Designing a minibinder against a DUF1987 domain-containing protein

The target was a DUF1987 domain-containing protein from Flammeovirgaceae. Its binding site combined exposed aromatic residues, a lysine and many acidic side chains, spread over loops and helices.

Target sequence: MERFYIKAEDFVPEIDLNPDTNILKITGESYHEYTHEFFQPIFDWFEEYTKTEGRNIKLSFRMDYFNTASSKCFFDIIDLLGEYEKVSDANLEIFWYYEDGDIDMLESGEDYLEESGTNMKFIAYNSGEELPI

Starting design, 92 residues: SKAYEKFIKEVAFKLLDALDDAEELIEKFADEFKSIEEADAVMEFIENIVAKIIKELLEADDSEENRKIKRKFLSKLQKLKRVIRKIKKKLQ

Folding the sequences together gives this model.
């Protein structure tokens, strides 16, 4: 299967899903009106991606803002991968980045941890800092 | 296009004011929300309207002034999300 890449634009996040490295990144802002249509091909990609067992997955979120529809899509991705981890001899690590002092972004990530129970790490960063993942 | 830009900017300023009123109304009626889905629907309705106004504003003129207006919108949306988040936590 092929890498899935969408360039970031206003309202639209960068999507970088690499099936060879298992490094999956969602970055930027997501608040356009047609959120479900935007994520449908991403869900289709994950359906194929999870047919291979034993993946060691690193999923990172570094969001500036995201709307309620995007939040539901992020949960569906986290839930899908969490279920995959349970049945596929796989490992899932989630990295939730938030700008230092952005308590709202931190709390959003904490809600995902509470709801999903996945292995999630919260990483504060400073504006303009290069991030490891 | 100058008339349209002025119109969209005036609509944007009125909507910014209306978001403060929306926040107060949501808080006032917080205990009357019956489901997480209802709370999400209110937030999504507001988010969709704001997204349309930001898009029209930046398409008319992608200026620093209009980017500042966008940032004000996103800040007000974040405040609304906090109120909605509290309502959803009580409904759990």
């Amino acid at each position: 299967m092929e890498r899935f890449y969408i360039k970031a634009e206003d309202f639209v996040p960068e999507i970088d899903l690499n099936p060879d490295t298992n490094i999956l990144k969602i970055t930027g802002e997501s608040y356009h009106e047609y959120t479900h249509e935007f994520f449908q091909p991403i869900f289709d990609w994950f359906e194929e991606y999870t047919k291979t067992e034993g993946r060691n997955i690193k999923l990172s979120f570094r969001m500036d803002y995201f709307n309620t529809a995007s939040s539901k899509c992020f949960f569906d991705i986290i839930d899908l991968l969490g279920e995959y981890e349970k049945v596929s001899d796989a490992n899932l690590e989630i990295f939730w980045y938030y700008e230092d002092g952005d308590i709202d972004m931190l709390e959003s990530g904490e809600d995902y941890l509470e709801e999903s129970g996945t292995n999630m790490k919260f990483i504060a960063y400073n504006s303009g800092e290069e991030l490891p993942i | 296009s100058k008339a349209y830009e002025k119109f969209i900017k005036e609509v944007a300023f009125k909507l910014l004011d209306a978001l403060d009123d929306a926040e107060e109304l949501i808080e006032k009626f917080a205990d009357e929300f019956k489901s997480i889905e209802e709370a999400d629907a209110v937030m999504e309705f507001i988010e969709n309207i704001v997204a349309k106004i930001i898009k029209e504003l930046l398409e008319a003129d992608d200026s620093e002034e209009n980017r500042k207006i966008k940032r004000k919108f996103l800040s007000k949306l974040q405040k609304l999300k906090r109120v909605i988040r509290k309502i959803k936590k009580k409904l759990q």

The binder's helix 2 faced target F11, Y31, T68 and K72, while helix 3 ran from target D10, past Y65, to an acidic stretch between D104 and E114. All structures and binding effects were computed, and none was measured. Each mutant was compared with its parent, the best design up to that point, and mutations always refer to the binder.

Mutant 1. R82F+R85Y replaced two helix 3 arginines, which formed salt bridges to target D104 and to E107 and D111, respectively. Predicted affinity fell sharply. F82 rested against D104 and E107, and Y85 hydrogen-bonded to D111, but neutral rings were probably a poor substitute for positive charge on this acidic surface.

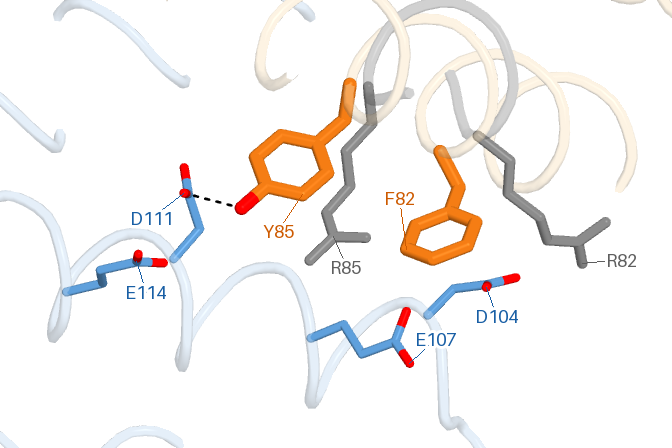
R82F+R85Y near target D104, E107, D111 and E114, with old side chains in gray, new ones in orange and target residues in blue. The close-ups each come from a single predicted structure, whose polar contacts are dashed; the description keeps to bonds found in a majority of the models.

Mutant 2. D40R+K89R changed a helix 2 aspartate paired with target K72 and a helix 3 lysine bridging target D111 and E114. Predicted binding was reduced. R40 touched only T68, R89 kept only D111, and the binder's E44 also lost its bridge to K72. Placing a positive charge beside that lysine was a likely cost.

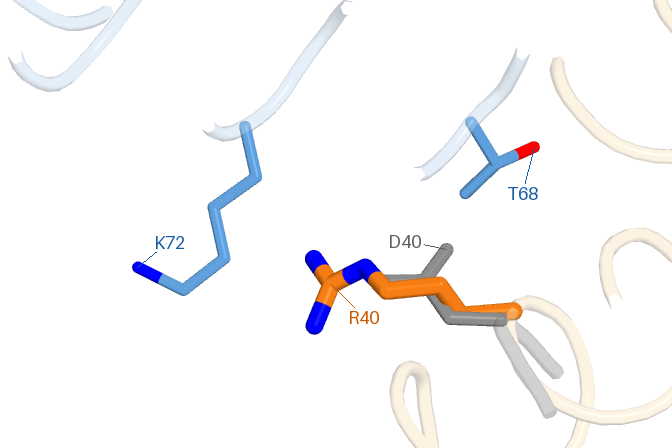
D40R beside target T68 and K72.

Mutant 3. E44N+L74A altered the other helix 2 acid paired with target K72, along with a helix 3 leucine lying against target Y31 and Y65. Predicted affinity dropped. N44 only grazed T68 and A69, and A74 made no lasting contact. Losing either the salt bridge or the hydrophobic packing could have been responsible.

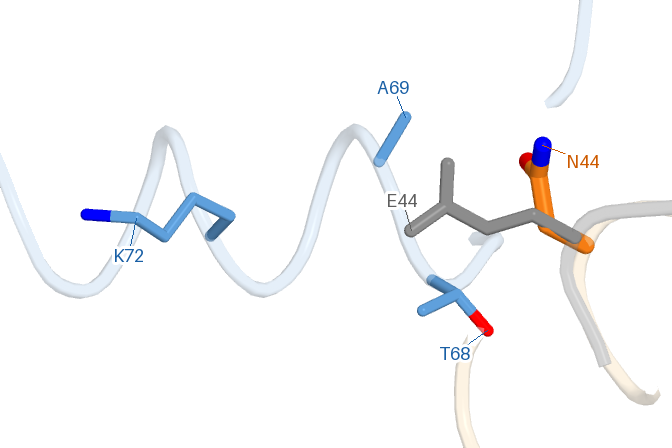
E44N with target T68, A69 and K72.

Mutant 4. Q78Y+K81I changed two helix 3 residues that leaned on target Y65, with K81 also hydrogen-bonding to the target backbone at F66. Predicted binding was greatly reduced. Both new residues still met Y65, and Y78 reached D104 and the D64 backbone. Isoleucine, however, could not keep the bond to F66, which may have outweighed those gains.

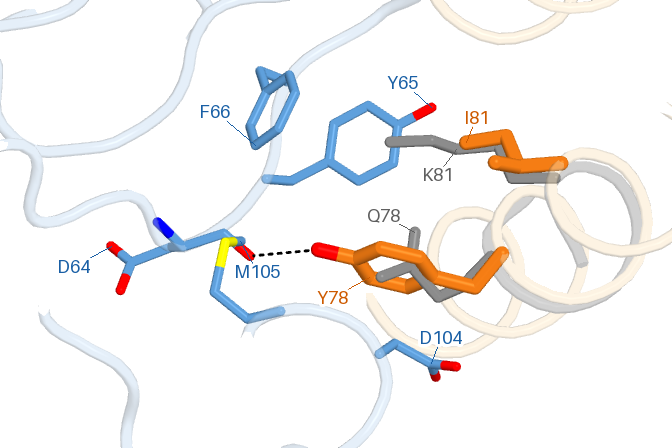
Q78Y+K81I among target D64, Y65, F66, D104 and M105.

Mutant 5. E47Q+L74Y replaced a helix 2 glutamate that hydrogen-bonded to target Y65 and T68, and the leucine against target Y31 and Y65. Predicted affinity fell steeply. Q47 kept bonds to Y65 and T68, and Y74 added one to E29, but the binder's D40 and E44 lost contacts with K72. The bulkier ring may have shifted the binder, or the charge at position 47 may have mattered.

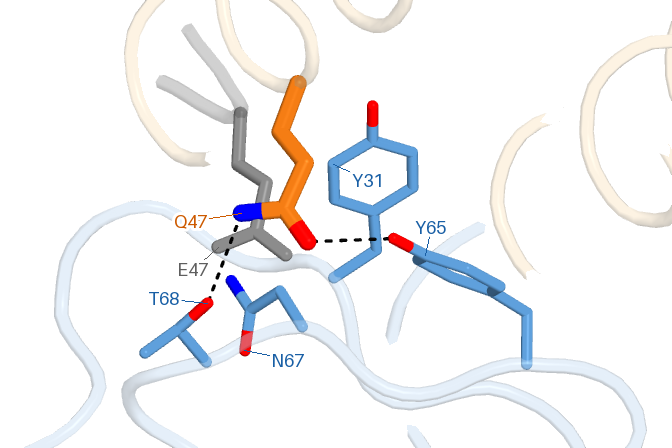
E47Q with target Y31, Y65, N67 and T68.

Mutant 6. V11A+S63D changed residues in helix 1 and a loop, neither in regular contact with the target. Predicted binding was essentially unchanged. The replacements also stayed clear of the target, which probably explained the tolerance.

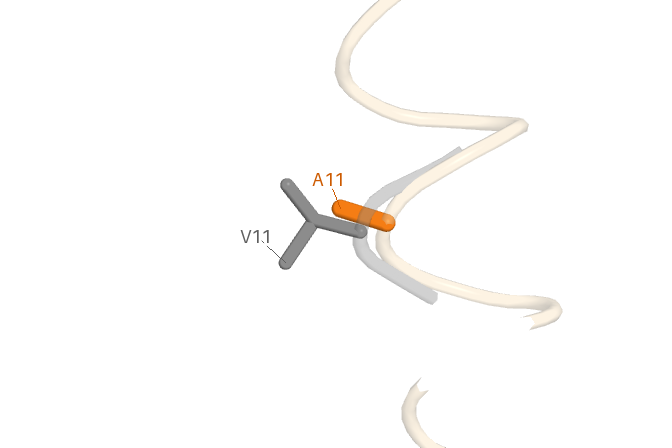
V11A, with no target residue near enough to be drawn.

Mutant 7. M43S+L77E replaced a helix 2 methionine that brushed target T68 and a helix 3 leucine resting on target Y65. Predicted affinity declined. S43 remained marginal, while E77 hydrogen-bonded to Y65 and the binder's E47 lost its own bond there. The tyrosine ring may have preferred a hydrophobic neighbor to a carboxylate.

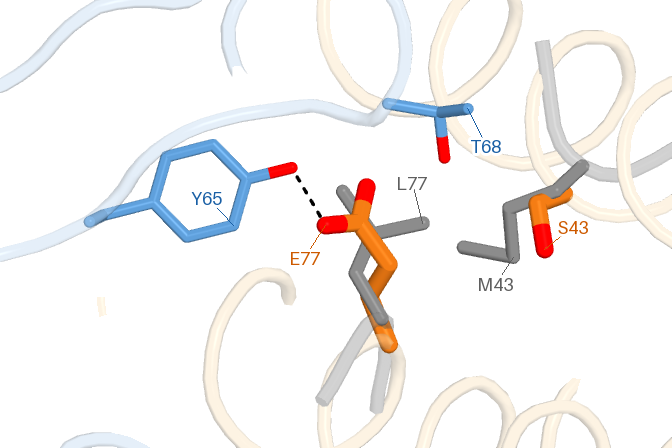
M43S+L77E near target Y65 and T68.

Mutant 8. E47T+I54E changed two helix 2 residues, the glutamate contacting target Y65, N67 and T68 and an isoleucine against target F11. Predicted binding was severely reduced. The complex could not be modelled reliably, so the new contacts were unknown. Shortening a hydrogen-bonding side chain and putting a charge beside an aromatic ring were both plausible causes.

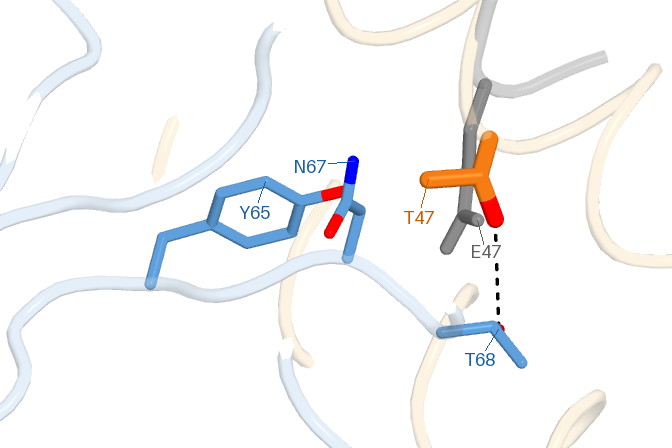
E47T with target Y65, N67 and T68.

Mutant 9. E47Q+L74A again altered the glutamate bonded to target Y65 and T68 and the leucine against target Y31 and Y65. The fall in predicted affinity was large. Q47 preserved the hydrogen bonds, while A74 lost touch with both tyrosines. Since both E47Q mutants fared so poorly, the carboxylate itself may have been important, though position 74 changed each time too.

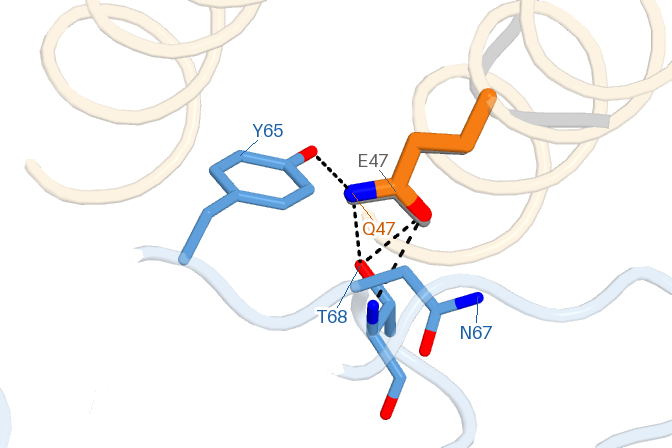
E47Q beside target Y65, N67 and T68.

Mutant 10. R67N+K89T replaced basic residues at opposite ends of helix 3, one paired with target D10 and the other with target D111 and E114. Predicted binding was reduced. Neither short, neutral replacement engaged the target, suggesting that at least one of these outer charge pairings was useful.

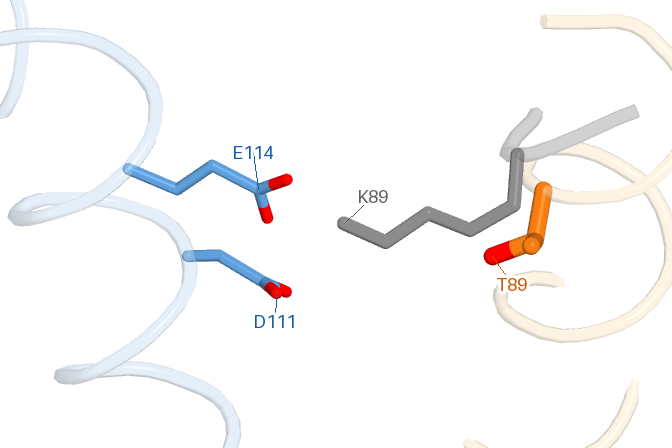
K89T near target D111 and E114.

Mutant 11. D40L+L74A changed the aspartate contacting target T68 and K72 and the leucine against target Y31 and Y65. Predicted affinity went down. L40 kept only T68, and A74 just skimmed Y65. A new bridge from the binder's K88 to target E115 apparently did not make up for the losses.

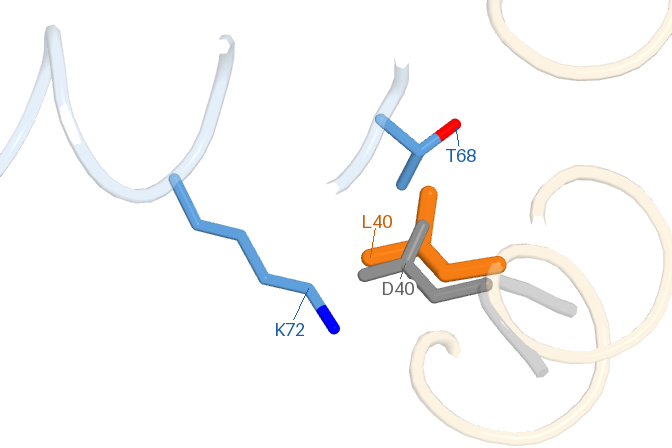
D40L with target T68 and K72.

Mutant 12. E47D+R67P altered the glutamate bonded to target Y65 and T68 and the arginine paired with target D10. Once more, predicted binding was reduced. D47 held T68 but no longer reached Y65, and P67 gave up the salt bridge. The shorter acid, the lost charge or proline's strain on the helix could each have contributed.

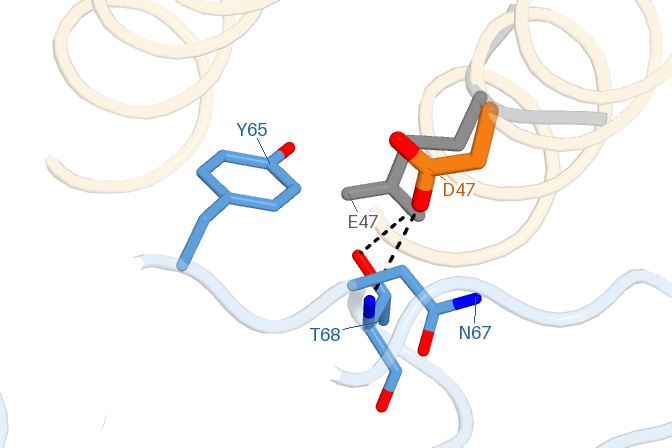
E47D near target Y65, N67 and T68.

Mutant 13. K52R+K81Q changed a helix 2 lysine that grazed target E33 and the helix 3 lysine contacting target Y65 and the F66 backbone. Predicted affinity rose, and this mutant became the parent. R52 settled against E33, while Q81 kept the F66 bond and added a hydrogen bond to Y65. The binder's K70 also gained target Y31, although E47 lost its bond to Y65, and I54 and K55 left F11. Glutamine's ability to both donate and accept hydrogen bonds may have helped, but the credit could not be divided between the mutations.

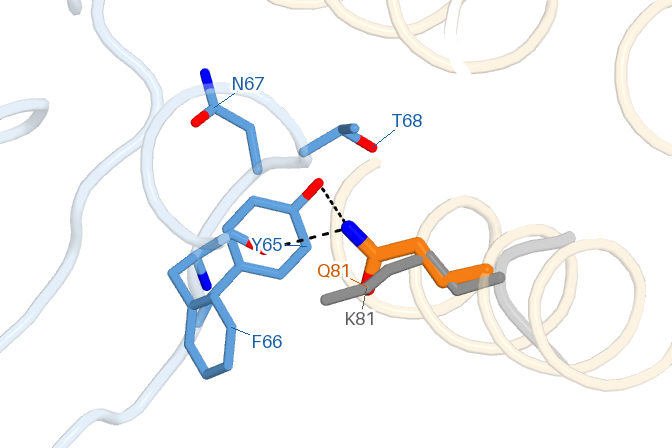
K81Q with target Y65, F66, N67 and T68.

Mutant 14. A51E+Q81E replaced a helix 2 alanine against target Y31 and the new glutamine bonded to target Y65 and F66. Predicted affinity plunged. E51 contacted Y31 and H32 but sat close to the like-charged E33, and E81 disengaged from the target. Repulsion probably contributed, as did the inability of a carboxylate to donate a hydrogen bond.

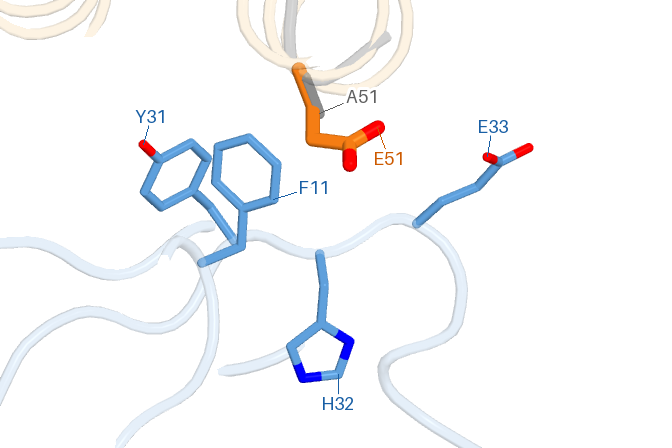
A51E among target F11, Y31, H32 and E33.

Mutant 15. V11Q+Q78R changed the helix 1 valine away from the interface and the helix 3 glutamine lying on target Y65. Predicted binding was improved, and this mutant became the parent. R78 stayed against Y65 and added a salt bridge to D102. Because Q11 still made no contact, the arginine was the likelier source of the gain.

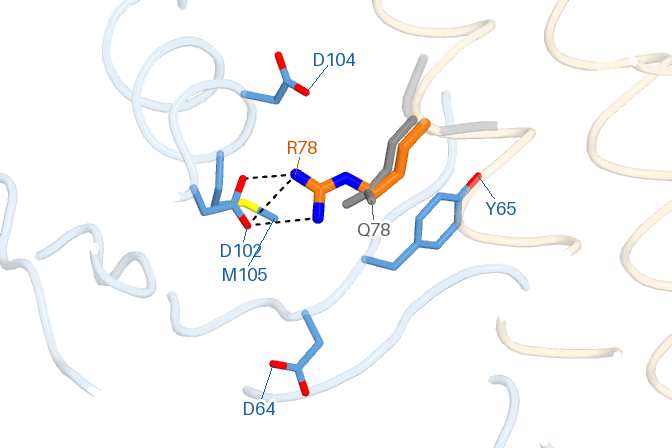
Q78R with target D64, Y65, D102, D104 and M105.

Mutant 16. D40W+N48F replaced two helix 2 residues, the aspartate paired with target K72 and an asparagine against target E33. Predicted affinity fell. F48 met E33 and Y34, but W40 touched only T68, and the binder's R85 traded E107 and D111 for D104. As with the other replacements at position 40, losing the K72 bridge was a likely cost.

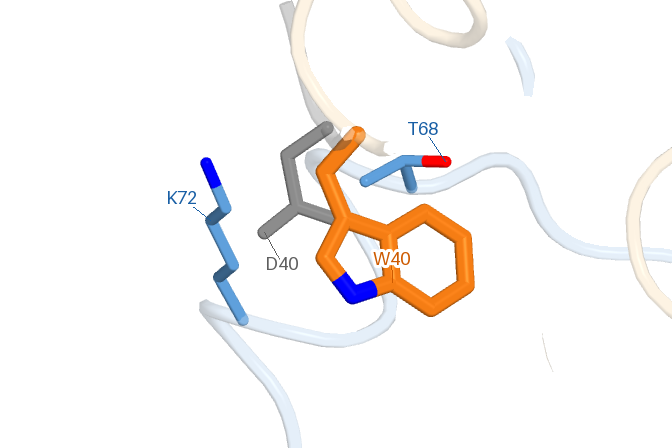
D40W beside target T68 and K72.

The best design was mutant 15, carrying V11Q+K52R+Q78R+K81Q. Its predicted binding was improved over the start, and its interface was modelled with confidence, including a salt bridge from binder R52 to target E33.

Final sequence: SKAYEKFIKEQAFKLLDALDDAEELIEKFADEFKSIEEADAVMEFIENIVARIIKELLEADDSEENRKIKRKFLSKLRKLQRVIRKIKKKLQ

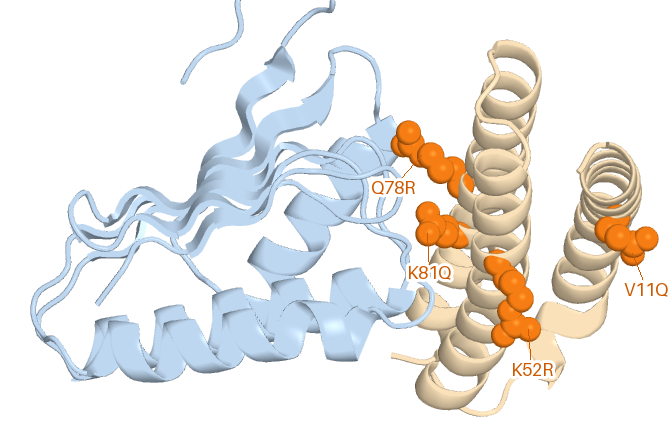
The final complex, with the target in pale blue, the binder in pale orange and side chains that differ from the start as orange spheres.

Since mutations came in pairs, lessons about single positions remained inferences. On helix 2, the predictions favored acids at 40 and 44 facing target K72, glutamate at 47 by target N67 and T68, a small residue at 51 against target Y31, and arginine at 52 by target E33. Around target Y31 and Y65, they favored aliphatic residues at binder positions 54, 74 and 77, with glutamine at 81 bonding to Y65 and the F66 backbone. Helix 3 did best with long basic side chains: at 67 and 70 for target D10 and E29, and at 78, 82, 85 and 89 for the acids from D102 to E114. The changes to avoid were those that broke these charge pairs, resized L74, removed the hydrogen-bond donor at 81, or brought new carboxylates against the target's aromatic and acidic patches.